Antibody mutations at the surface of an archaeal peptidyl-tRNA hydrolase

The target was a peptidyl-tRNA hydrolase from Archaea: MSTSSDAASLVVLVRRDLEMSAGKSAAQVAHAAVGCSLKARKQALAQFDRWRSEHGRIVVLAVDDLQALEDYREEALTHRLVHHAVTDAGRTEVAPGTVTVLGIGPAPKSVLDVLLGHLEPL

The starting binder was an antibody Fv, numbered sequentially along each chain: VH: QVQLVQSGAEVKKPGASVKVSCKASGYTFTKSFMHWVRQAPGQGLEWMGYIFIIFGRKKYHQNFKDRVTMTRDTSISTAYMELSRLRSDDTAVYYCARGPAKKGRALLLDYWGQGTTVTVSS VL: DIVMSQSPSSLSASVGDRVTITCKSSQSIIFGAKGRNYLAWYQQKPGKSPKLLIYWADKLQSGVPDRFSGSGSGTDFTLTISSLQPEDFATYYCQQYNPNPTFGQGTKLEIK

Predicted structure:
């Protein structure tokens, strides 16, 4: 049994420079959450189970642009965190192949806060 | 209690480089961003970029990206800004300034160093 | 970059006066789920580094006298000094910090 002070969360980073509509952003966040969940079931089962048992908390944060998103993807890799980048198929508001959002986790909130706690909620 | 102490004044020839140091005390150095801002004589403030201390990630203003390098040494709580290929219009006071690693305030400059005068003349 | 325009460029006022300085951004600087205005005010005395006064448009930085206050939203912002003191002689800068910081050109306040 883990303590409530280190609860698991899933964070999704959204590119603000794309100026996606609320509906588009929500769909992209959903894609990231699904991708992270499926990967965590295989790669981080204990964190996945804890996250689900704690109501599957998702936090959505803003990043400036693609470069920031790629920097955080590299940070997630370096810290061995489950992550999933969502690319757009080009059927909506953005160009085909555009990386729009990045999901990170589920992972302990304490770990995520070190990396991402300075970012503004969207 | 928070204190940022910068290296002394520099006089340089055009084409040279300058490296300014900024030693931090009174807070957890790694839980911060260090910004560099310059002010030419009689002019306003010009943001040059930042370094996120814990990871060493940088963001440079477009006007400086080809000439500026920002680094840090966490073992001595010191940040550095190096500007290369100096021109006479780089004559300015160069400030380091802290951005706290807190939600929405990373780009807010809450404490400033005393400034380092750099004079570039033939 | 978001352009920050201050008005006036300079002004003179007497000790005890109420002083206002305005700042206009070229686009809205409201951002995030909480709808915060990413606007700060700084004071710089001759030969000194800037000192943070106000952040999020209306929040007073710790250690700053309460005669300083900030207001406004979106693109239009105001710094107010309710009762001017001799030590308030300085140049004042507004800054947006969402995202790449940009500063207004400054307002020089002369006490007379």
């Amino acid at each position: 049994m883990s303590t409530s002070s280190d609860a698991a969360s899933l964070v999704v980073l959204v590119r603000r420079d794309l100026e996606m509509s609320a509906g588009k952003s929500a769909a992209q966040v959903a894609h990231a959450a699904v991708g992270c969940s499926l990967k965590a079931r295989k790669q981080a089962l204990a964190q996945f189970d804890r996250w689900r048992s704690e109501h599957g908390r998702i936090v959505v944060l803003a990043v400036d642009d693609l470069q920031a998103l790629e920097d955080y993807r590299e940070e997630a890799l370096t810290h061995r965190l489950v992550h999933h980048a969502v690319t757009d198929a080009g059927r909506t508001e953005v160009a085909p192949g555009t990386v729009t959002v990045l999901g990170i986790g589920p992972a302990p909130k304490s770990v995520l806060d070190v990396l991402l706690g300075h970012l503004e909620p969207l | 209690q928070v204190q940022l102490v910068q290296s002394g004044a520099e006089v340089k020839k055009p084409g040279a480089s300058v490296k300014v140091s900024c030693k931090a005390s009174g807070y957890t150095f790694t839980k911060s961003f260090m910004h560099w801002v310059r002010q030419a004589p009689g002019q306003g403030l010009e943001w040059m970029g930042y370094i996120f201390i814990i990871f060493g990630r940088k963001k440079y203003h477009q006007n400086f990206k080809d000439r500026v390098t920002m680094t840090r040494d966490t073992s001595i709580s010191t940040a550095y800004m190096e500007l290369s290929r100096l021109r006479s219009d780089d004559t300015a006071v160069y400030y380091c300034a802290r951005g706290p690693a807190k939600k929405g305030r990373a780009l807010l400059l809450d404490y400033w160093g005393q400034g380092t005068t750099v004079t570039v003349s033939s | 970059d978001i352009v920050m325009s201050q008005s006036p460029s300079s002004l003179s006022a007497s000790v005890g006066d109420r002083v206002t300085i305005t700042c206009k951004s070229s686009q809205s600087i409201i951002f995030g789920a909480k709808g915060r205005n990413y606007l700060a005010w700084y004071q710089q005395k001759p030969g000194k580094s800037p000192k943070l006064l106000i952040y999020w448009a209306d929040k007073l930085q710790s250690g700053v006298p309460d005669r300083f206050s900030g207001s406004g939203s979106g693109t239009d912002f105001t710094l107010t000094i309710s009762s001017l003191q001799p030590e308030d002689f300085a140049t004042y800068y507004c800054q947006q910090y969402n995202p790449n910081p940009t500063f207004g050109q400054g307002t020089k306040l002369e006490i007379k």

All structures and outcomes described here were computed predictions, not laboratory measurements.

The first design carried light Phe31Ile/Asn98Ser. Phe31, in CDR-L1, had rested against the target's Arg16, Ala62, Glu120 and Leu122, while Asn98, in CDR-L3, had hydrogen-bonded to Arg16. Where these mutations were made, predicted affinity fell sharply, and the starting binder remained the incumbent, the best design so far. The variant could not be placed reliably on the target. Both replacements were smaller and may have left gaps, but their effects could not be separated.

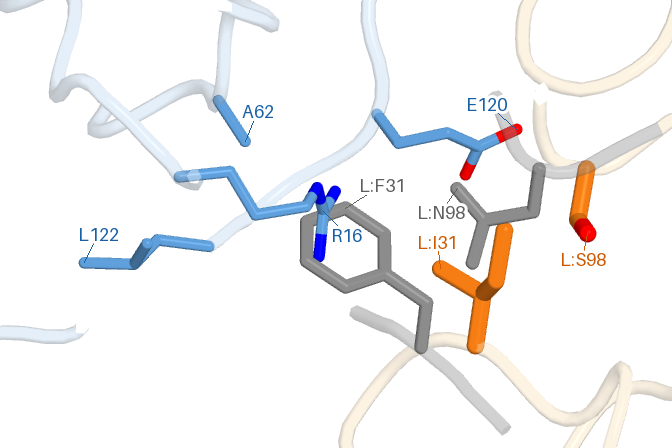
Light Phe31Ile/Asn98Ser, with old side chains in gray, new ones in orange, and target Arg16, Ala62, Glu120 and Leu122 in blue. The close-ups each come from a single predicted structure, whose polar contacts are dashed; only those that persist from model to model count as bonds in the text.

Light Phe31Tyr added a hydroxyl to that same ring between target Arg16, Ala62, Glu120 and Leu122. Carrying it, the binder was predicted to be severely impaired relative to the incumbent. No dependable binding geometry emerged. The site may have lacked either room for the hydroxyl or a partner to compensate for burying it.

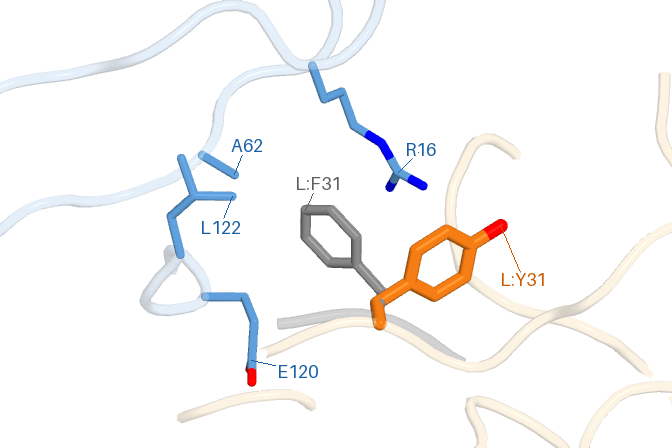
Light Phe31Tyr laid onto the earlier design's pose, beside target Arg16, Ala62, Glu120 and Leu122.

Heavy Lys59Tyr replaced a CDR-H2 lysine that had formed a salt bridge with Asp64, in a target loop. Our model estimated that this greatly diminished binding, and it gave no trustworthy complex. Tyrosine is bulky and neutral, so losing the charge pair was a likely cause.

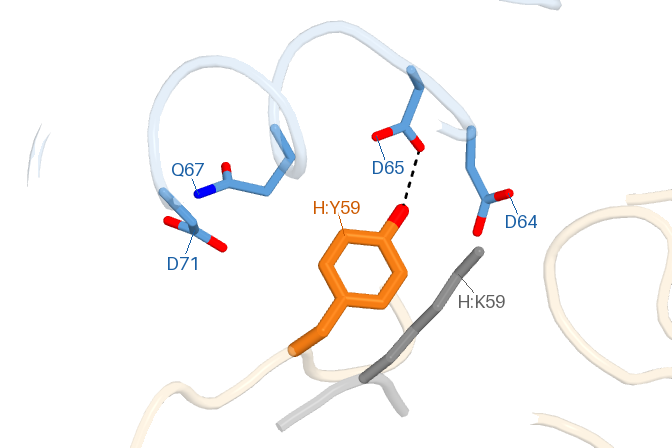
Heavy Lys59Tyr with target Asp64, Asp65, Gln67 and Asp71.

Light Ala33Leu enlarged a CDR-L1 residue that had sat against target Pro121 and shared a backbone hydrogen bond with it. With this mutation, the binder was expected to bind far less tightly. Its position on the target became uncertain. Backbones must approach closely to bond, and leucine may have held them apart.

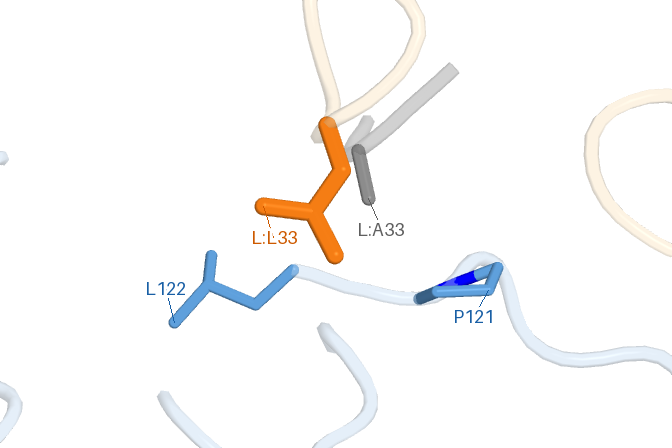
Light Ala33Leu with target Pro121 and Leu122.

Heavy Lys59Asn put a short, neutral amide in place of the lysine paired with target Asp64. Scoring it suggested much poorer binding, and the new contacts could not be read with confidence. Since a large aromatic and a small polar residue fared alike, this position probably depended on lysine's positive charge and reach.

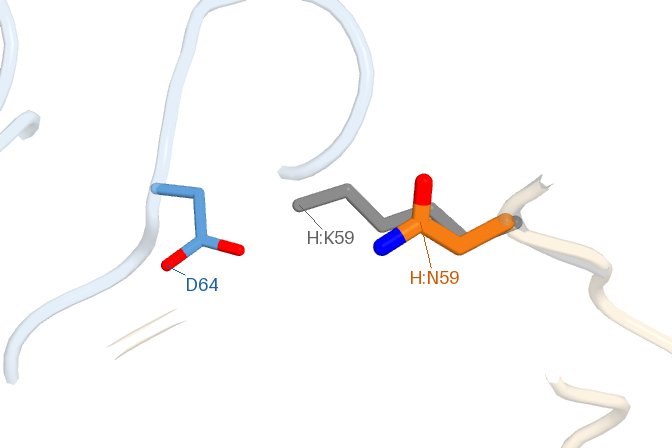
Heavy Lys59Asn laid onto the earlier design's pose, beside target Asp64.

Heavy Lys103Glu/Ala106Tyr altered CDR-H3, where Lys103 had leaned on target Pro121 and Ala106 had made no lasting contact. With both in place, predicted affinity climbed steeply, and this design became the incumbent. Tyr106 lay against target His118, Glu103 kept the Pro121 contact, and light Ala33 gained one with target Leu122. The added aromatic packing was a plausible benefit, especially as Glu103 sat near the similarly negative target Glu120, but the pair had to share the credit.

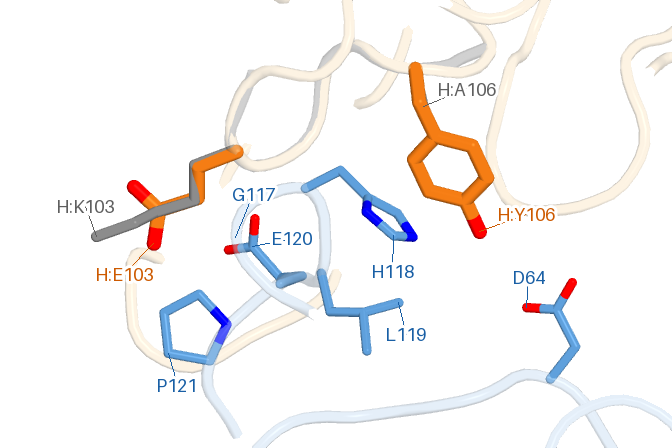
Heavy Lys103Glu/Ala106Tyr with target Asp64 and the stretch from Gly117 to Pro121.

The next design added heavy Arg57Asp/Ala101Thr. In the incumbent, Arg57 of CDR-H2 had lain against target Asp71 and formed a salt bridge with it, while Ala101 of CDR-H3 had only grazed target His118. Carrying both mutations, the binder was computed to be far weaker than the incumbent, with no well-defined placement. Aspartate may have been repelled by the acidic helix around Asp71, though the threonine could also have contributed.

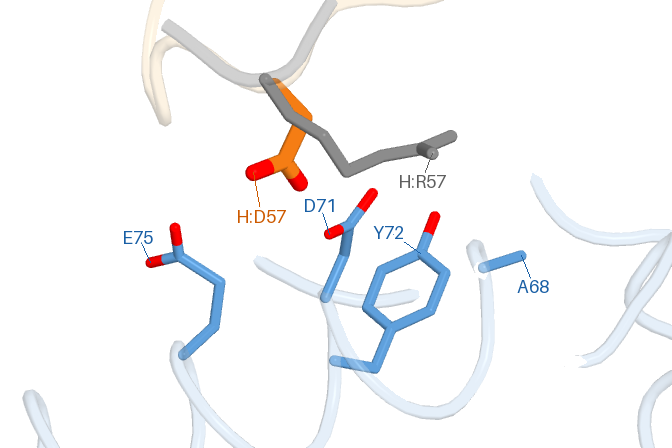
Heavy Arg57Asp laid onto the earlier design's pose, beside target Ala68, Asp71, Tyr72 and Glu75.

Heavy Ala101Thr was then made alone, at the alanine that skimmed target His118. Our model estimated that it diminished binding, so it was not kept. Threonine touched His118 just as lightly, and the contacts did not explain the loss.

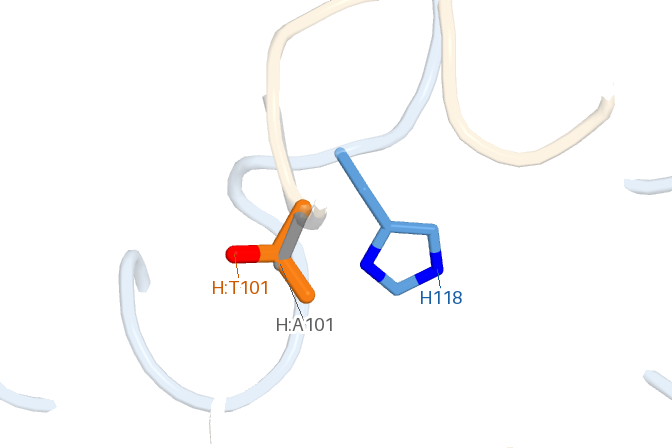
Heavy Ala101Thr with target His118.

Heavy Arg57Glu reversed the charge of the residue paired with target Asp71. With glutamate there, the binder was expected to hold on much less tightly, and no convincing complex was found. Repulsion was the likely reason, since this face of the target helix presented both Asp71 and Glu75.

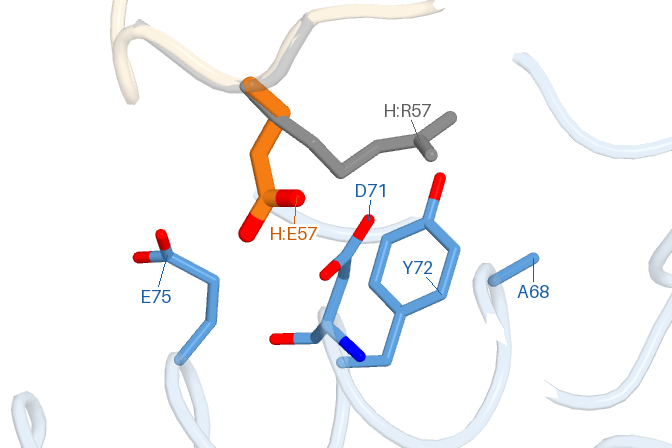
Heavy Arg57Glu laid onto the earlier design's pose, beside target Ala68, Asp71, Tyr72 and Glu75.

Heavy Tyr106Asn exchanged the ring lying against target His118 for a small amide. Scoring it suggested poorer binding, and tyrosine stayed. Asparagine still reached His118, so contact alone did not account for the difference. A broad aromatic face probably covered the histidine better.

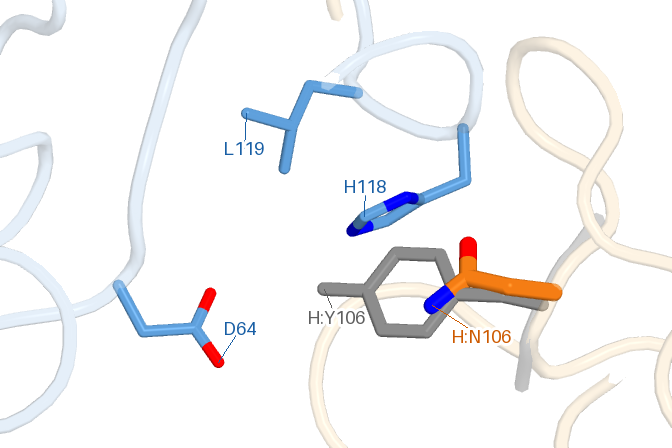
Heavy Tyr106Asn with target Asp64, His118 and Leu119.

Heavy Phe33Val/light Phe31Lys changed a ring on each chain. Heavy Phe33, in CDR-H1, had pressed against target His118, and light Phe31 had nestled among target Arg16, Ala62, Glu120 and Leu122. Where both were replaced, modelled affinity dropped far below the incumbent's, and the binding geometry was unresolved. Lost aromatic packing and a positive lysine near Arg16 were both plausible causes, but neither mutation was tested alone.

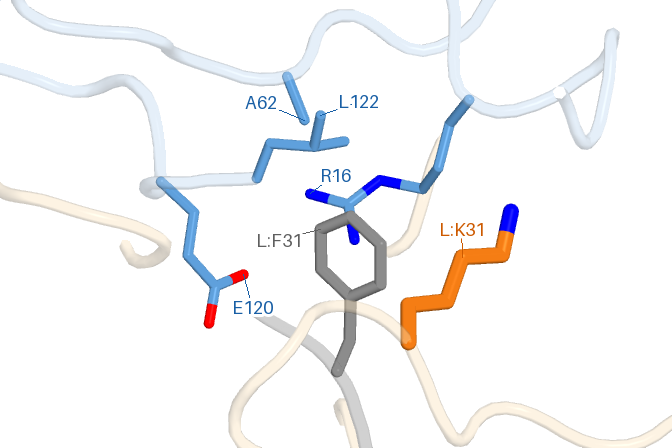
Light Phe31Lys with target Arg16, Ala62, Glu120 and Leu122.

Heavy Arg57Ile swapped the arginine bridging to target Asp71 for a branched hydrocarbon. Carrying it, the binder was predicted to be improved, and it became the incumbent. Ile57 fitted against target Asp71, Tyr72 and Glu75, while light Ala33 picked up contact with target Pro121. The salt bridge therefore seemed dispensable. Isoleucine could plausibly use Tyr72 and the nonpolar stems of the acidic side chains without the repulsion that aspartate or glutamate would meet.

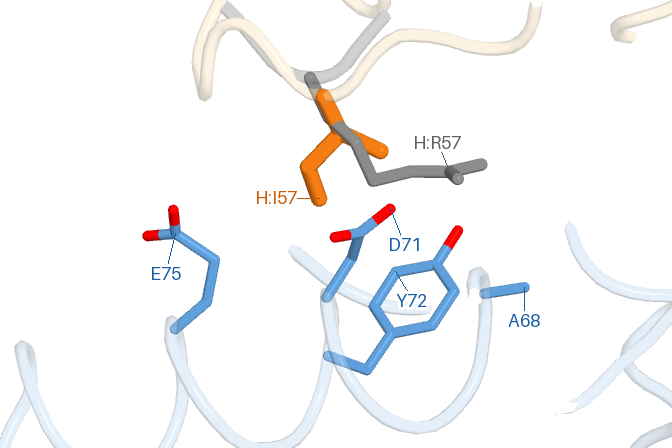
Heavy Arg57Ile with target Ala68, Asp71, Tyr72 and Glu75.

Heavy Tyr106His/light Asn98Gln came next. Tyr106 by then covered target His118 and Leu119, and Asn98 still hydrogen-bonded to target Arg16. Our model estimated that the pair greatly weakened binding, and neither was kept. The binder shifted, leaving His106 just brushing target Glu75 and Gln98 without a stable partner. Light Ala33 lost its packing against target Pro121, and heavy Glu103 moved away from target Glu120. A smaller ring and a longer amide may each have upset the fit, though their shares were unknown.

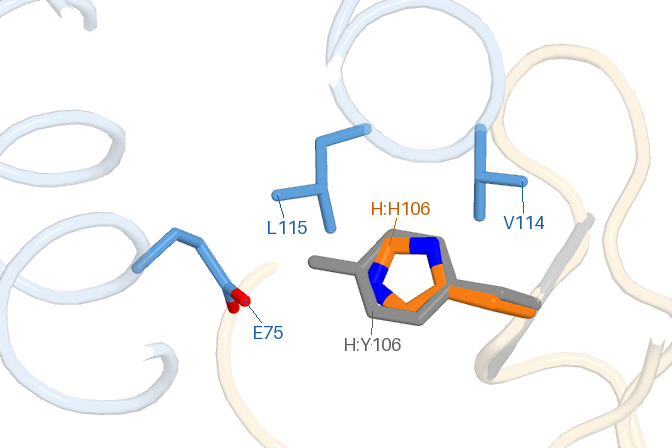
Heavy Tyr106His, with the old binder laid onto the new pose, beside target Glu75, Val114 and Leu115.

Light Pro99Arg replaced a CDR-L3 proline that had only glancing contact with target Arg16 and Asp64. With it, the binder was expected to bind more tightly, and this design took over as the incumbent. Arg99 lay along Arg16, and light Asn98 gained a backbone hydrogen bond to that same residue, although light Ala33 no longer nestled against target Pro121. Arginines can stack despite their like charges. That packing, perhaps helped by a backbone freed from proline's constraint, may have outweighed the repulsion.

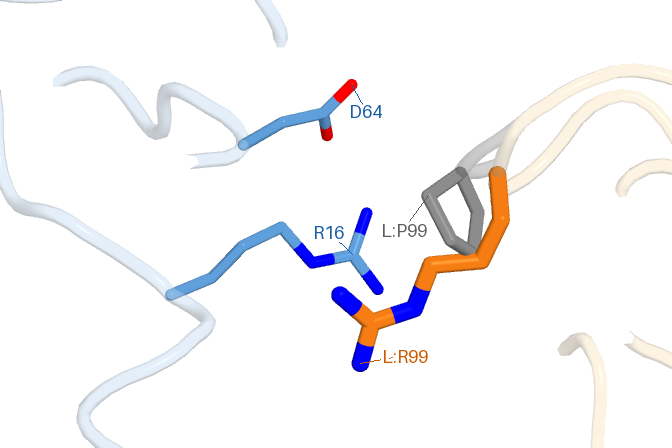
Light Pro99Arg with target Arg16 and Asp64.

Heavy Phe33Tyr added a hydroxyl to the CDR-H1 ring that rested on target His118. Scoring it suggested far poorer binding, so phenylalanine stayed. Tyr33 kept the packing and even added a hydrogen bond to His118, so the contacts did not explain the result. One possibility was that burying the hydroxyl cost more than the bond returned.

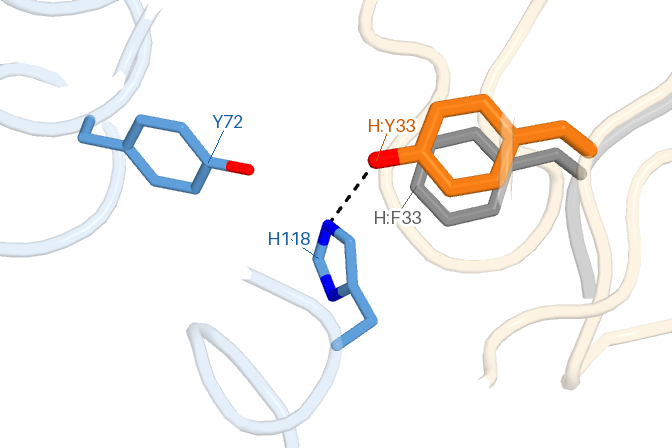
Heavy Phe33Tyr with target Tyr72 and His118.

The best design overall carried heavy Arg57Ile/Lys103Glu/Ala106Tyr and light Pro99Arg, and was predicted to bind far better than the start, with a confidently modelled interface.

Its sequence was: VH: QVQLVQSGAEVKKPGASVKVSCKASGYTFTKSFMHWVRQAPGQGLEWMGYIFIIFGIKKYHQNFKDRVTMTRDTSISTAYMELSRLRSDDTAVYYCARGPAKEGRYLLLDYWGQGTTVTVSS VL: DIVMSQSPSSLSASVGDRVTITCKSSQSIIFGAKGRNYLAWYQQKPGKSPKLLIYWADKLQSGVPDRFSGSGSGTDFTLTISSLQPEDFATYYCQQYNRNPTFGQGTKLEIK

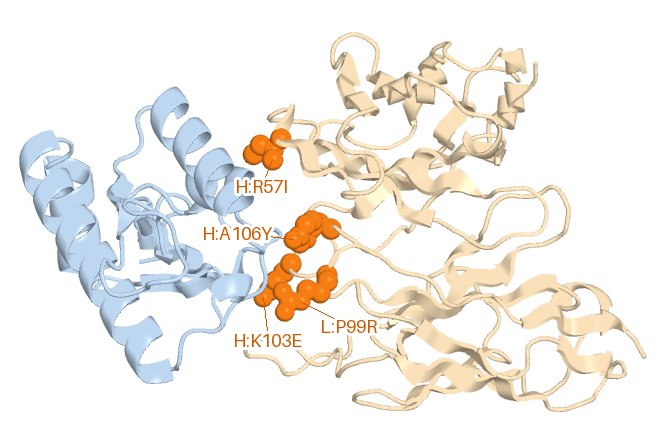
The whole final complex, with the target in pale blue, the binder in pale orange, and side chains that differ from the start as orange spheres.

The predictions favored a binder that closely surrounded the target loop from His118 to Leu122. Heavy Phe33, Phe52 and Tyr106 set aromatic rings around His118, while heavy Gly104 and light Ala33 bonded to the loop's backbone. Light Arg36 and Tyr38 met target Glu120 with a salt bridge and a hydrogen bond, and light Phe31 filled the space between this loop and target Arg16 and Ala62. The roles of Phe52, Gly104, Arg36 and Tyr38 rested on modelled contacts alone, and heavy Glu103 was never tested by itself.

On the target's helices, the predictions favored hydrophobic packing from heavy Ile57, alongside the unvaried heavy Phe55. At target Asp64 they favored the long, positive heavy Lys59, and at target Arg16 the hydrogen bonds of light Asn98 with light Arg99 lying beside it.

They disfavored negative charge at heavy 57, neutral replacements at heavy 59, extra bulk at light 33 or heavy 101, and a small amide in place of the ring at heavy 106. At light 31 and heavy 33 they favored plain phenylalanine, and even one added hydroxyl carried a large predicted cost.